# Side-chain substitutions in a minibinder against a gammaproteobacterial transporter

The target is a transporter from Gammaproteobacteria, and the sequence used may represent only one of its domains.

Target sequence: MAGEQRNNPMHGIKLEKIVTDLVDHYGWQILGEKIKINCFRSEPSVKSSLKFLRRTQWARDEVELLYKETFIEQRTSINPWDNLKPQD

Starting binder, a minibinder of 92 residues: NDEIGALGVSRREIRQIARAILRLARSYGLASIASSAQRVLEDLDEADDADLVRILSDTSIALLERVEERGRISAADQRDVDILRRFLRRLQ

The predicted pose of the binder on its target:
Amino acid sequence: MAGEQRNNPMHGIKLEKIVTDLVDHYGWQILGEKIKINCFRSEPSVKSSLKFLRRTQWARDEVELLYKETFIEQRTSINPWDNLKPQD
Amino acid sequence: NDEIGALGVSRREIRQIARAILRLARSYGLASIASSAQRVLEDLDEADDADLVRILSDTSIALLERVEERGRISAADQRDVDILRRFLRRLQ
């Protein structure tokens, strides 16, 4: 099957690279504020984070979304308050 | 009664918490959270209990935050919310 969901911008990007790049960009403290999971706050490491994220779909979804917003989708919004949380 | 596991949480309680998360997440249409709870139930006999408890703890916090944002909780869902809050308080 040629390219499951050809429009997936995360295709081929390993979870380890995603976590490493986010940590290099934000640091553990800010990363843990953006995504509230214990592995980013207590005993933070790439290895322990990967162990948790591989088992926890919702957390992986949030990490992948943050990566996409940070490195793949250009920051086209100039209003930092836009769409911080769904209201409906 | 049940064997006490990691952080004082028995295997039976791990199952109970995962099922509460699953019911509540499905009620609120939170498929990714529901999937994580189902994964815990599938891994009960093979994964380390401490790892499962950490997953349940973080997942409970994420779920409750989303439920409280909605502001509407049925009586049946309130029972599951109380189960999760009691679980989280024991881990503090």
């Amino acid at each position: 099957m040629a390219g499951e969901q050809r429009n997936n911008p995360m295709h081929g990007i390993k979870l380890e690279k995603i976590v490493t790049d986010l940590v290099d960009h934000y640091g553990w403290q800010i990363l843990g504020e953006k995504i509230k999971i214990n592995c980013f706050r207590s005993e933070p490491s790439v290895k322990s984070s990967l162990k948790f994220l591989r088992r926890t779909q919702w957390a992986r979804d949030e990490v992948e979304l943050l990566y996409k917003e940070t490195f793949i989708e250009q920051r086209t919004s100039i209003n930092p308050w836009d769409n911080l949380k769904p209201q409906d | 009664n049940d064997e006490i596991g990691a952080l004082g949480v028995s295997r039976r309680e791990i199952r109970q918490i995962a099922r509460a998360i699953l019911r509540l997440a499905r009620s609120y249409g939170l498929a990714s959270i529901a999937s994580s709870a189902q994964r815990v139930l599938e891994d009960l006999d093979e994964a380390d209990d401490a790892d499962l408890v950490r997953i349940l703890s973080d997942t409970s916090i994420a779920l409750l935050e989303r439920v409280e944002e909605r502001g509407r909780i049925s009586a049946a869902d309130q029972r599951d919310v109380d189960i999760l809050r009691r679980f989280l308080r024991r881990l503090q």

The target's site comprises Asn38, Cys39, Lys51, Phe52, Arg55, Gln57, Trp58, Asp61 and Glu62 in helices, and Lys36, Ile37 and Thr56 in loops. The binder faces it with helices 2 and 3.

All structures and binding outcomes described here are computed predictions, not measurements. Each variant is built from and compared with the template, meaning the best design up to that point.

## Arginine 39 to glutamine and aspartate 51 to glutamate

Changing arginine 39 to glutamine in helix 2 and aspartate 51 to glutamate in helix 3 improves the modelled interface. Arg39 only grazes the target's Arg54 and Arg55, whereas Gln39 packs against Arg55. The longer Glu51 keeps the salt bridge to the target's Lys51 and adds one to Arg55. Less positive charge and a longer acid plausibly suit this basic patch, though their contributions cannot be separated. Both substitutions enter the template.

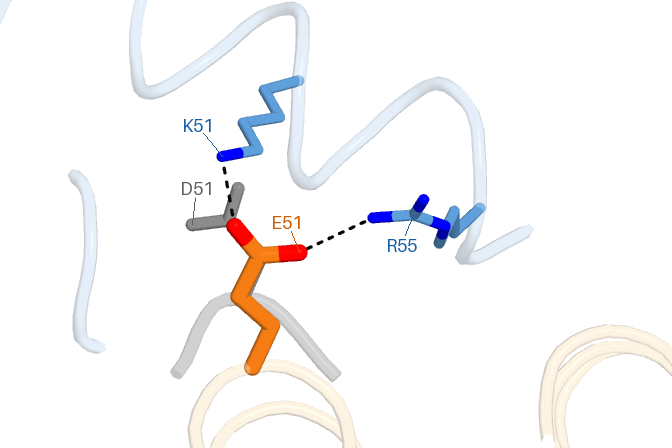
Aspartate 51 to glutamate beside the target's Lys51 and Arg55, with the old side chain in gray, the new one in orange and target residues in blue. Each close-up shows one of several predicted models, with close polar atoms joined by dashes; only those that persist from model to model count as bonds in the text.

## Aspartate 58 to asparagine

With aspartate 58 to asparagine in helix 3, the modelled interface deteriorates sharply. The binder's Asp58 packs against the target's Ile37, Asn38 and Phe52 and hydrogen bonds to the Asn38 backbone, but the variant cannot be placed reliably. The two side chains are similar in size, so the carboxylate's charge or hydrogen-bond acceptance probably matters. Asp58 stays.

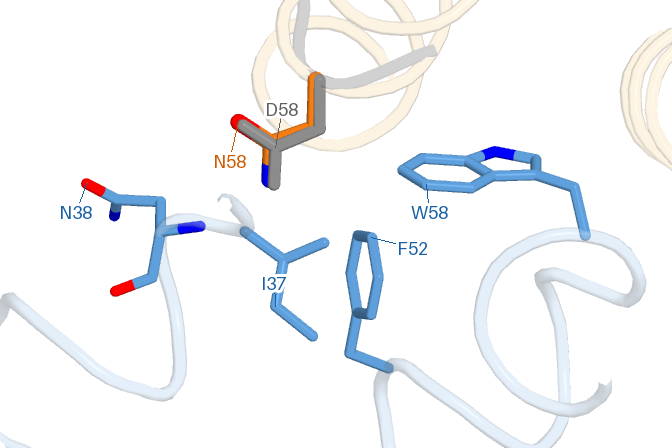
Aspartate 58 to asparagine, overlaid on the earlier pose, with the target's Ile37, Asn38, Phe52 and Trp58.

## Arginine 54 to glutamate

The modelled interface improves with arginine 54 to glutamate in helix 3. The arginine hardly reaches the target's Asn38 and Phe52, while the glutamate hydrogen bonds to Asn38. A carboxylate is a good acceptor for an amide, which may explain the gain. Glu54 is carried forward.

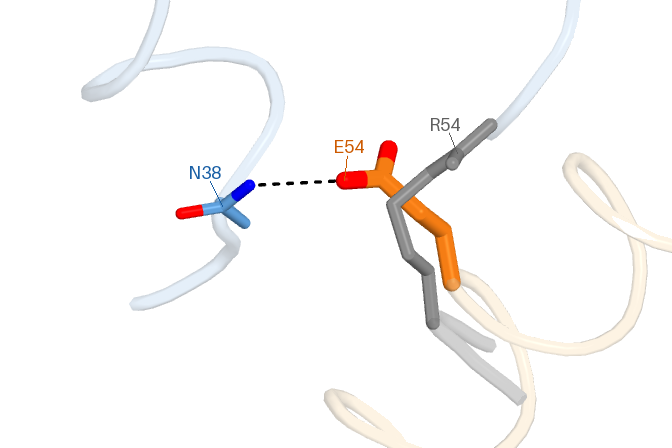
Arginine 54 to glutamate beside the target's Asn38.

## Glutamate 51 to tyrosine and alanine 62 to threonine

Combining glutamate 51 to tyrosine with alanine 62 to threonine, both in helix 3, makes the modelled interface deteriorate severely. In the template, Glu51 pairs with the target's Arg55 and Ala62 rests on the target's Trp58; the variant has no dependable pose. Tyrosine removes a complementary charge and β-branched threonine is less suited to a helix, so either could be responsible. Neither is kept.

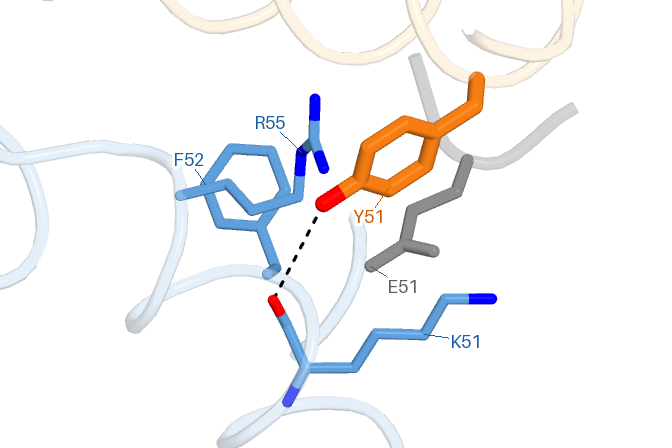
Glutamate 51 to tyrosine with the target's Lys51, Phe52 and Arg55.

## Alanine 62 to proline

Alanine 62 to proline causes a large deterioration of the modelled interface. Proline still touches the target's Trp58, but the binder's Arg66 loses its salt bridge to the target's Glu62. Lacking a backbone amide hydrogen, proline may distort helix 3 and displace the next turn. The template is unchanged.

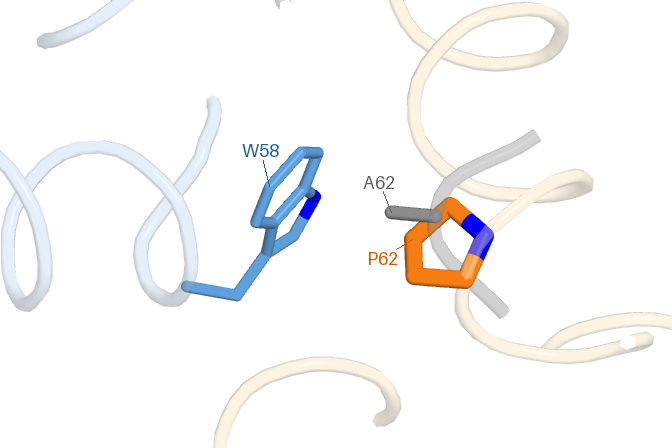
Alanine 62 to proline beside the target's Trp58.

## Serine 35 to alanine and glutamate 68 to arginine

When serine 35 to alanine in helix 2 accompanies glutamate 68 to arginine in helix 3, the modelled interface improves. Position 35 packs against the target's Gln57 before and after, and position 68 has no persistent target contact in either form. The contacts do not explain the gain, although alanine generally stabilizes helices. Both substitutions are retained.

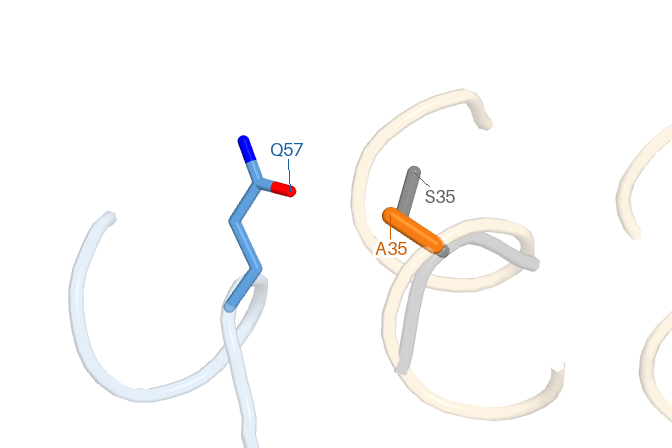
Serine 35 to alanine beside the target's Gln57.

## Serine 32 to glutamine and alanine 47 to valine

Serine 32 to glutamine in helix 2, with alanine 47 to valine in the loop before helix 3, leads to a marked deterioration of the modelled interface. Ser32 packs against the target's Gln57 and Trp58, whereas Gln32 contacts Trp58 and Asp61. Val47 packs on the target's Arg55, which alanine only brushes, and the binder's Glu51 gains a salt bridge to that arginine. The longer glutamine may fit poorly, but this pair alone cannot establish that. Both are discarded.

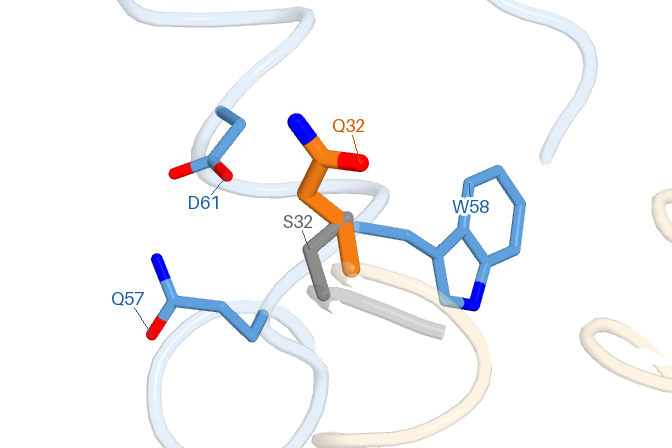
Serine 32 to glutamine with the target's Gln57, Trp58 and Asp61.

## Serine 36 to histidine and alanine 47 to glycine

The modelled interface deteriorates greatly with serine 36 to histidine in helix 2 and alanine 47 to glycine in the loop. Ser36 packs against the target's Thr56 and hydrogen bonds to the backbone of Gln57 and Trp58, while Ala47 has little contact. No reliable pose emerges. An imidazole may be too bulky so close to the target's backbone, though glycine could also loosen the loop. The template stands.

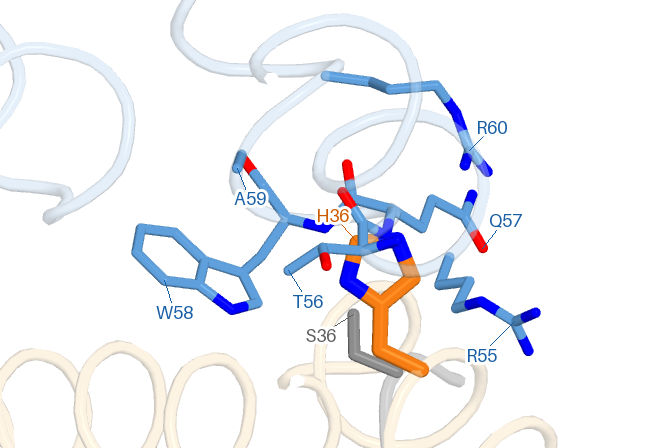
Serine 36 to histidine, overlaid on the earlier pose, with the target's Arg55 through Arg60.

## Alanine 62 to phenylalanine

Alanine 62 to phenylalanine improves the modelled interface. Alanine touches only the target's Trp58, whereas the ring also packs against the target's Glu62, and the binder's Asp58 gains contact with the tryptophan. The position evidently has room for a large side chain, which probably covers the indole more fully without disrupting the helix. Phe62 joins the template.

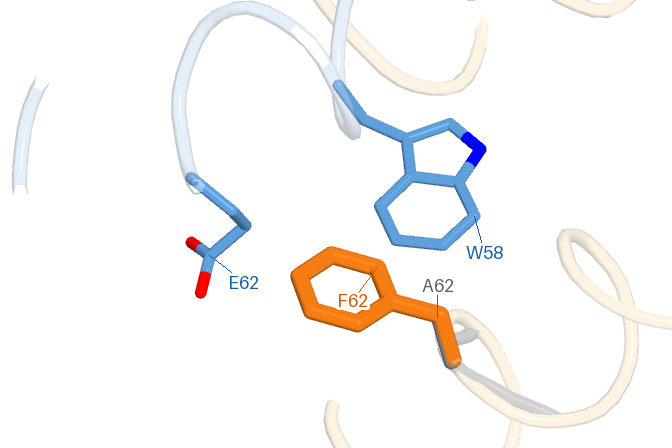
Alanine 62 to phenylalanine with the target's Trp58 and Glu62.

## Alanine 47 to valine

Made alone, alanine 47 to valine leaves the modelled interface essentially unchanged. Valine again turns a marginal contact with the target's Arg55 into packing, and the binder's Glu51 again bridges to that arginine, without net benefit. This points to Gln32 as the likely cause of the earlier paired loss. Ala47 remains.

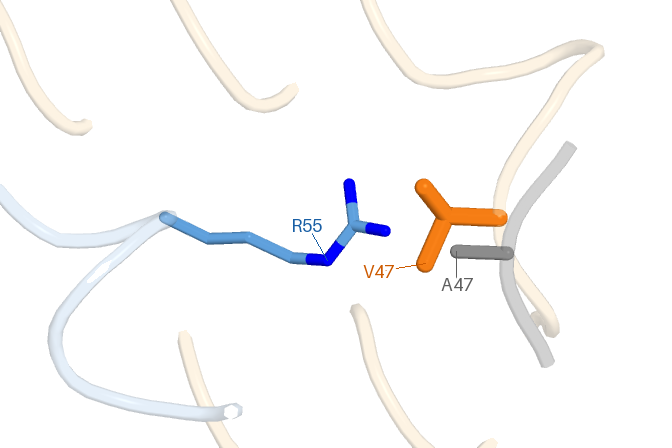
Alanine 47 to valine beside the target's Arg55.

## Aspartate 43 to proline

With aspartate 43 to proline in helix 2, the modelled interface deteriorates. Asp43 packs against the target's Arg55 and forms a salt bridge with it, while proline makes no lasting contact. The binder's Asp45 takes up a bridge to Arg55, but Ser36 loses its hydrogen bond to the backbone of the target's Trp58, suggesting a shift in helix 2. Asp43 is kept.

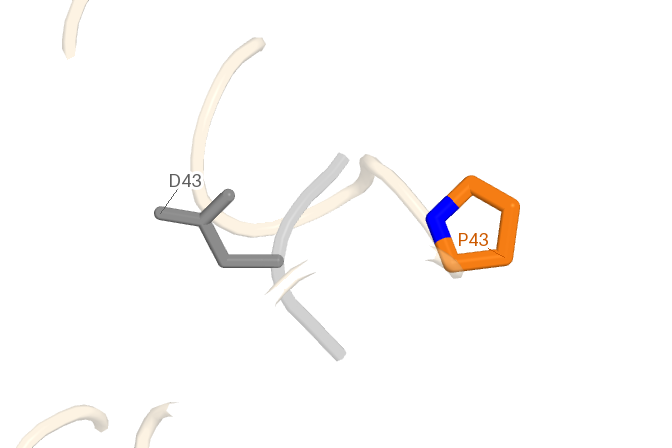
Aspartate 43 to proline, with the old binder overlaid on the new pose and no target residue near enough to draw.

## Alanine 47 to glutamate

The modelled interface deteriorates on changing alanine 47 to glutamate. Where alanine scarcely meets the target's Arg55, Glu47 forms a salt bridge, as does the binder's Glu51. However, the binder's Gln39 loses its packing on Arg55 and Asp43 loses its bridge. The added acid appears to draw the arginine away from helix 2, and it is not adopted.

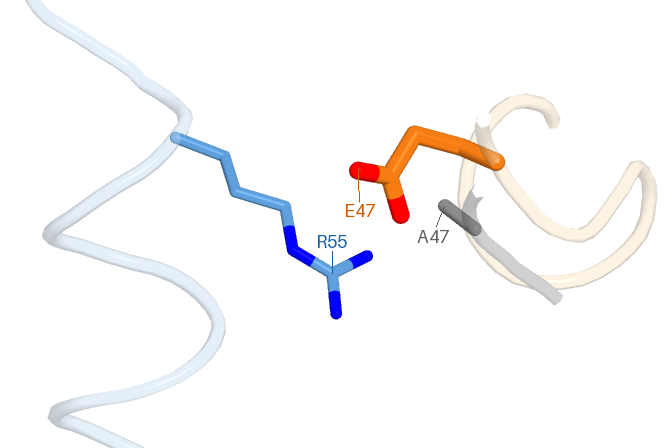
Alanine 47 to glutamate beside the target's Arg55.

## Isoleucine 33 to leucine and glutamate 51 to lysine

Isoleucine 33 to leucine in helix 2, together with glutamate 51 to lysine in helix 3, makes the modelled interface deteriorate steeply. Leucine preserves the packing on the target's Trp58. The new lysine has no stable contact, forfeiting glutamate's packing and salt bridge with the target's Lys51, and the binder's Gln39 loses its packing on the target's Arg55. Charge repulsion is the likelier cause, although leucine is not tested alone. Neither is retained.

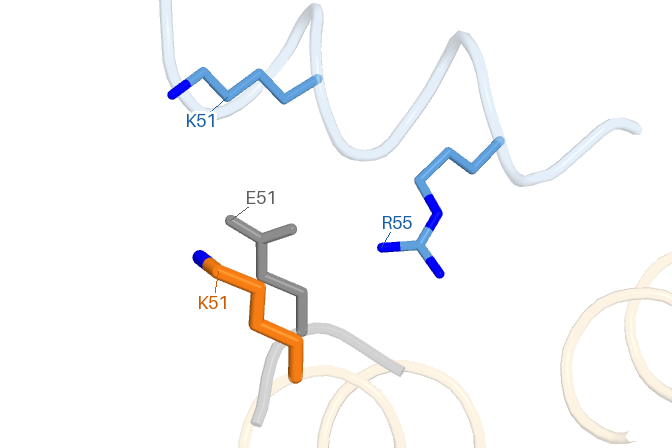
Glutamate 51 to lysine with the target's Lys51 and Arg55.

## Serine 36 to glutamine and threonine 59 to tyrosine

Pairing serine 36 to glutamine in helix 2 with threonine 59 to tyrosine in helix 3 produces a severe deterioration of the modelled interface. In the template, Ser36 bonds to the target's backbone at Gln57 and Trp58, and Thr59 both packs against and hydrogen bonds to Trp58. The variant has no trustworthy pose, perhaps because larger side chains crowd the tryptophan. Both are dropped.

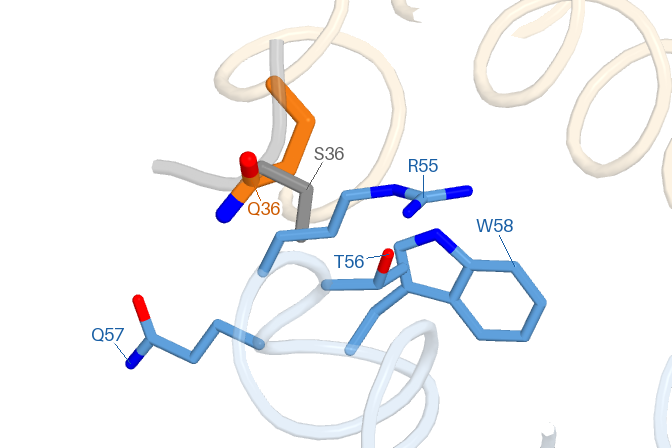
Serine 36 to glutamine with the target's Arg55, Thr56, Gln57 and Trp58.

## Isoleucine 55 to glutamine and threonine 59 to tyrosine

For isoleucine 55 to glutamine with threonine 59 to tyrosine, both in helix 3, the modelled interface deteriorates heavily. Ile55 normally packs against the target's Phe52 and Arg55, a turn away from Thr59 on Trp58. The variant's placement is uncertain, and either the polar amide against Phe52 or the bulk of tyrosine could account for this. The template is unaltered.

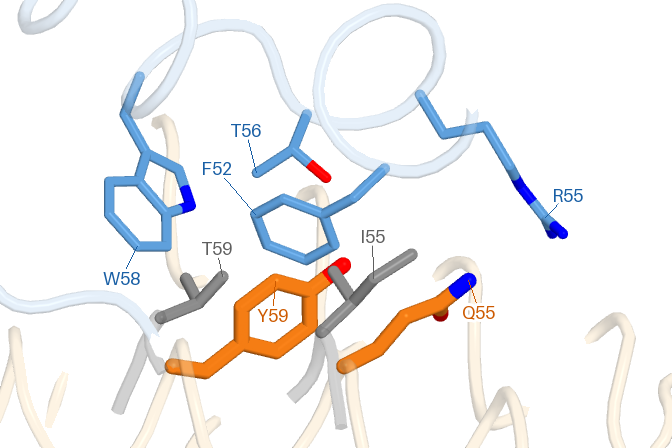
Threonine 59 to tyrosine and isoleucine 55 to glutamine with the target's Phe52, Arg55, Thr56 and Trp58.

## Serine 36 to asparagine and threonine 59 to tyrosine

Serine 36 to asparagine with threonine 59 to tyrosine brings a large deterioration of the modelled interface. Both original hydroxyl-bearing residues hydrogen bond to the target around Trp58, and without them no pose is predicted with confidence. Tyr59 is common to three such results and may suffice to cause them, so asparagine's own effect is unresolved. Ser36 and Thr59 stay.

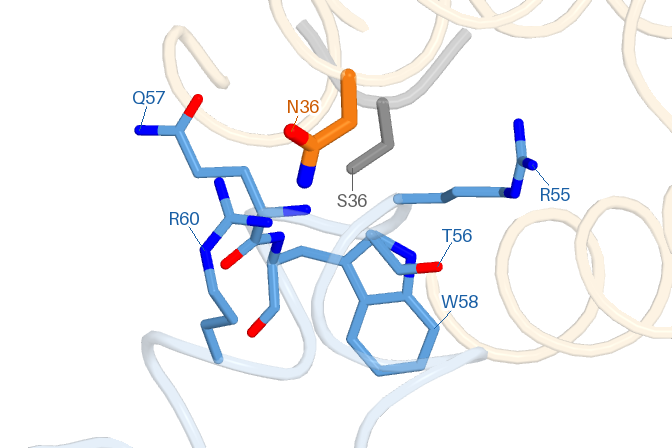
Serine 36 to asparagine, overlaid on the earlier pose, with the target's Arg55 through Trp58 and Arg60.

## Alanine 47 to tyrosine and isoleucine 55 to valine

With alanine 47 to tyrosine in the loop and isoleucine 55 to valine in helix 3, the modelled interface deteriorates. Tyr47 packs on the target's Arg55, which alanine just skims, and Val55 keeps isoleucine's contacts with Phe52 and Arg55. Elsewhere, the binder's Asp43 loses its bridge to Arg55 and Ser32 its packing on the target's Gln57. Tyrosine may displace the arginine, or valine may fill its space less well. Neither is carried forward.

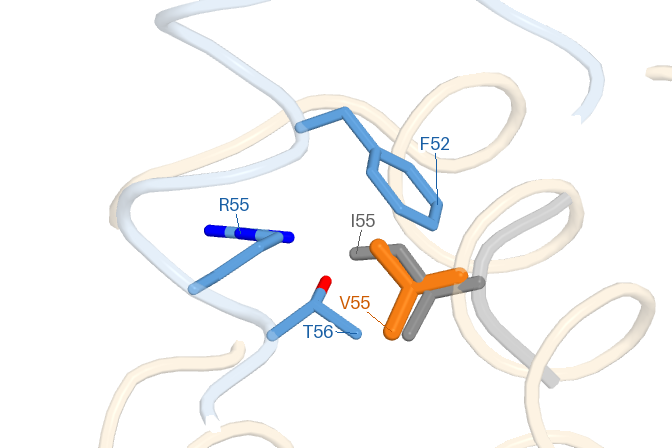
Isoleucine 55 to valine with the target's Phe52, Arg55 and Thr56.

## Phenylalanine 62 to tyrosine

Phenylalanine 62 to tyrosine has no appreciable effect on the modelled interface. Tyrosine keeps the packing on the target's Trp58 and Glu62 and adds a hydrogen bond to the latter, while the binder's Glu54 loses its bond to the target's Asn38. These changes may offset each other. Phe62 is retained.

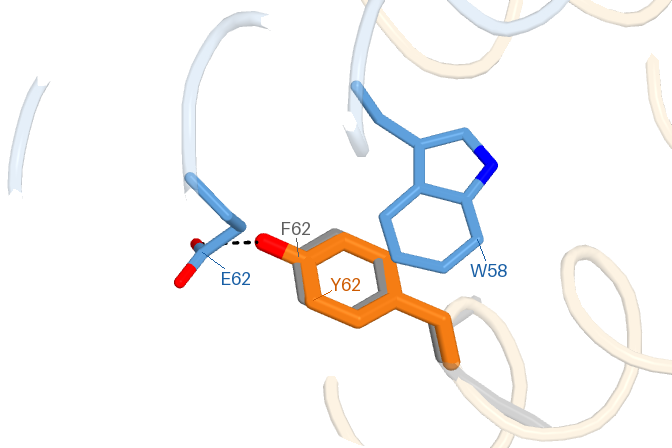
Phenylalanine 62 to tyrosine with the target's Trp58 and Glu62.

## The final design

The best design is the template established by alanine 62 to phenylalanine, differing from the start at Ala35, Gln39, Glu51, Glu54, Phe62 and Arg68. Its modelled interface is greatly improved over the starting one and is predicted with confidence.

Final sequence: NDEIGALGVSRREIRQIARAILRLARSYGLASIAASAQQVLEDLDEADDAELVEILSDTSIFLLERVRERGRISAADQRDVDILRRFLRRLQ

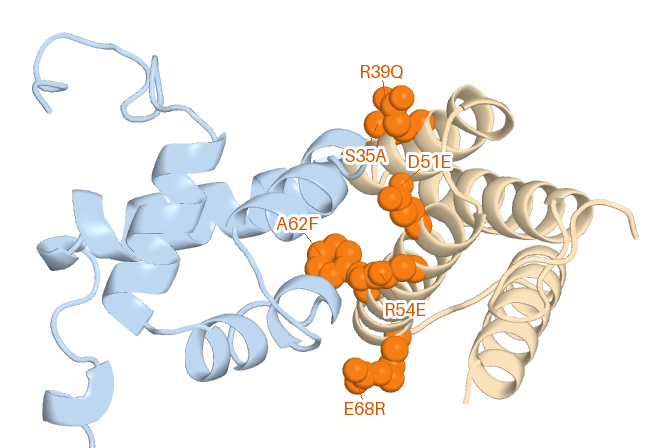
The final complex, with the target in pale blue, the binder in pale orange and side chains that differ from the start as orange spheres.

## What the target wants from a binder

The predictions favor enclosing the target's Trp58 with the binder's Ser32, Ile33, Ser36, Asp58, Thr59 and an aromatic residue at 62, either phenylalanine or tyrosine. Small polar side chains appear preferred at 32, 36 and 59, and hydrophobic isoleucine at 55 against the target's Phe52, although these positions are varied only in pairs.

Around the target's Asn38, the predictions favor acids: aspartate at binder position 58, where even asparagine is strongly disfavored, and glutamate at 54. The target's basic Lys51 and Arg55 are best met by the binder's Glu51, Asp43 and neutral Gln39. Alanine suffices at 47, where added contact with Arg55 brings no predicted gain.

The predictions argue against proline at binder positions 43 and 62, an extra acid at 47 and, less certainly, positive charge at 51 or larger side chains at 32, 36 and 59.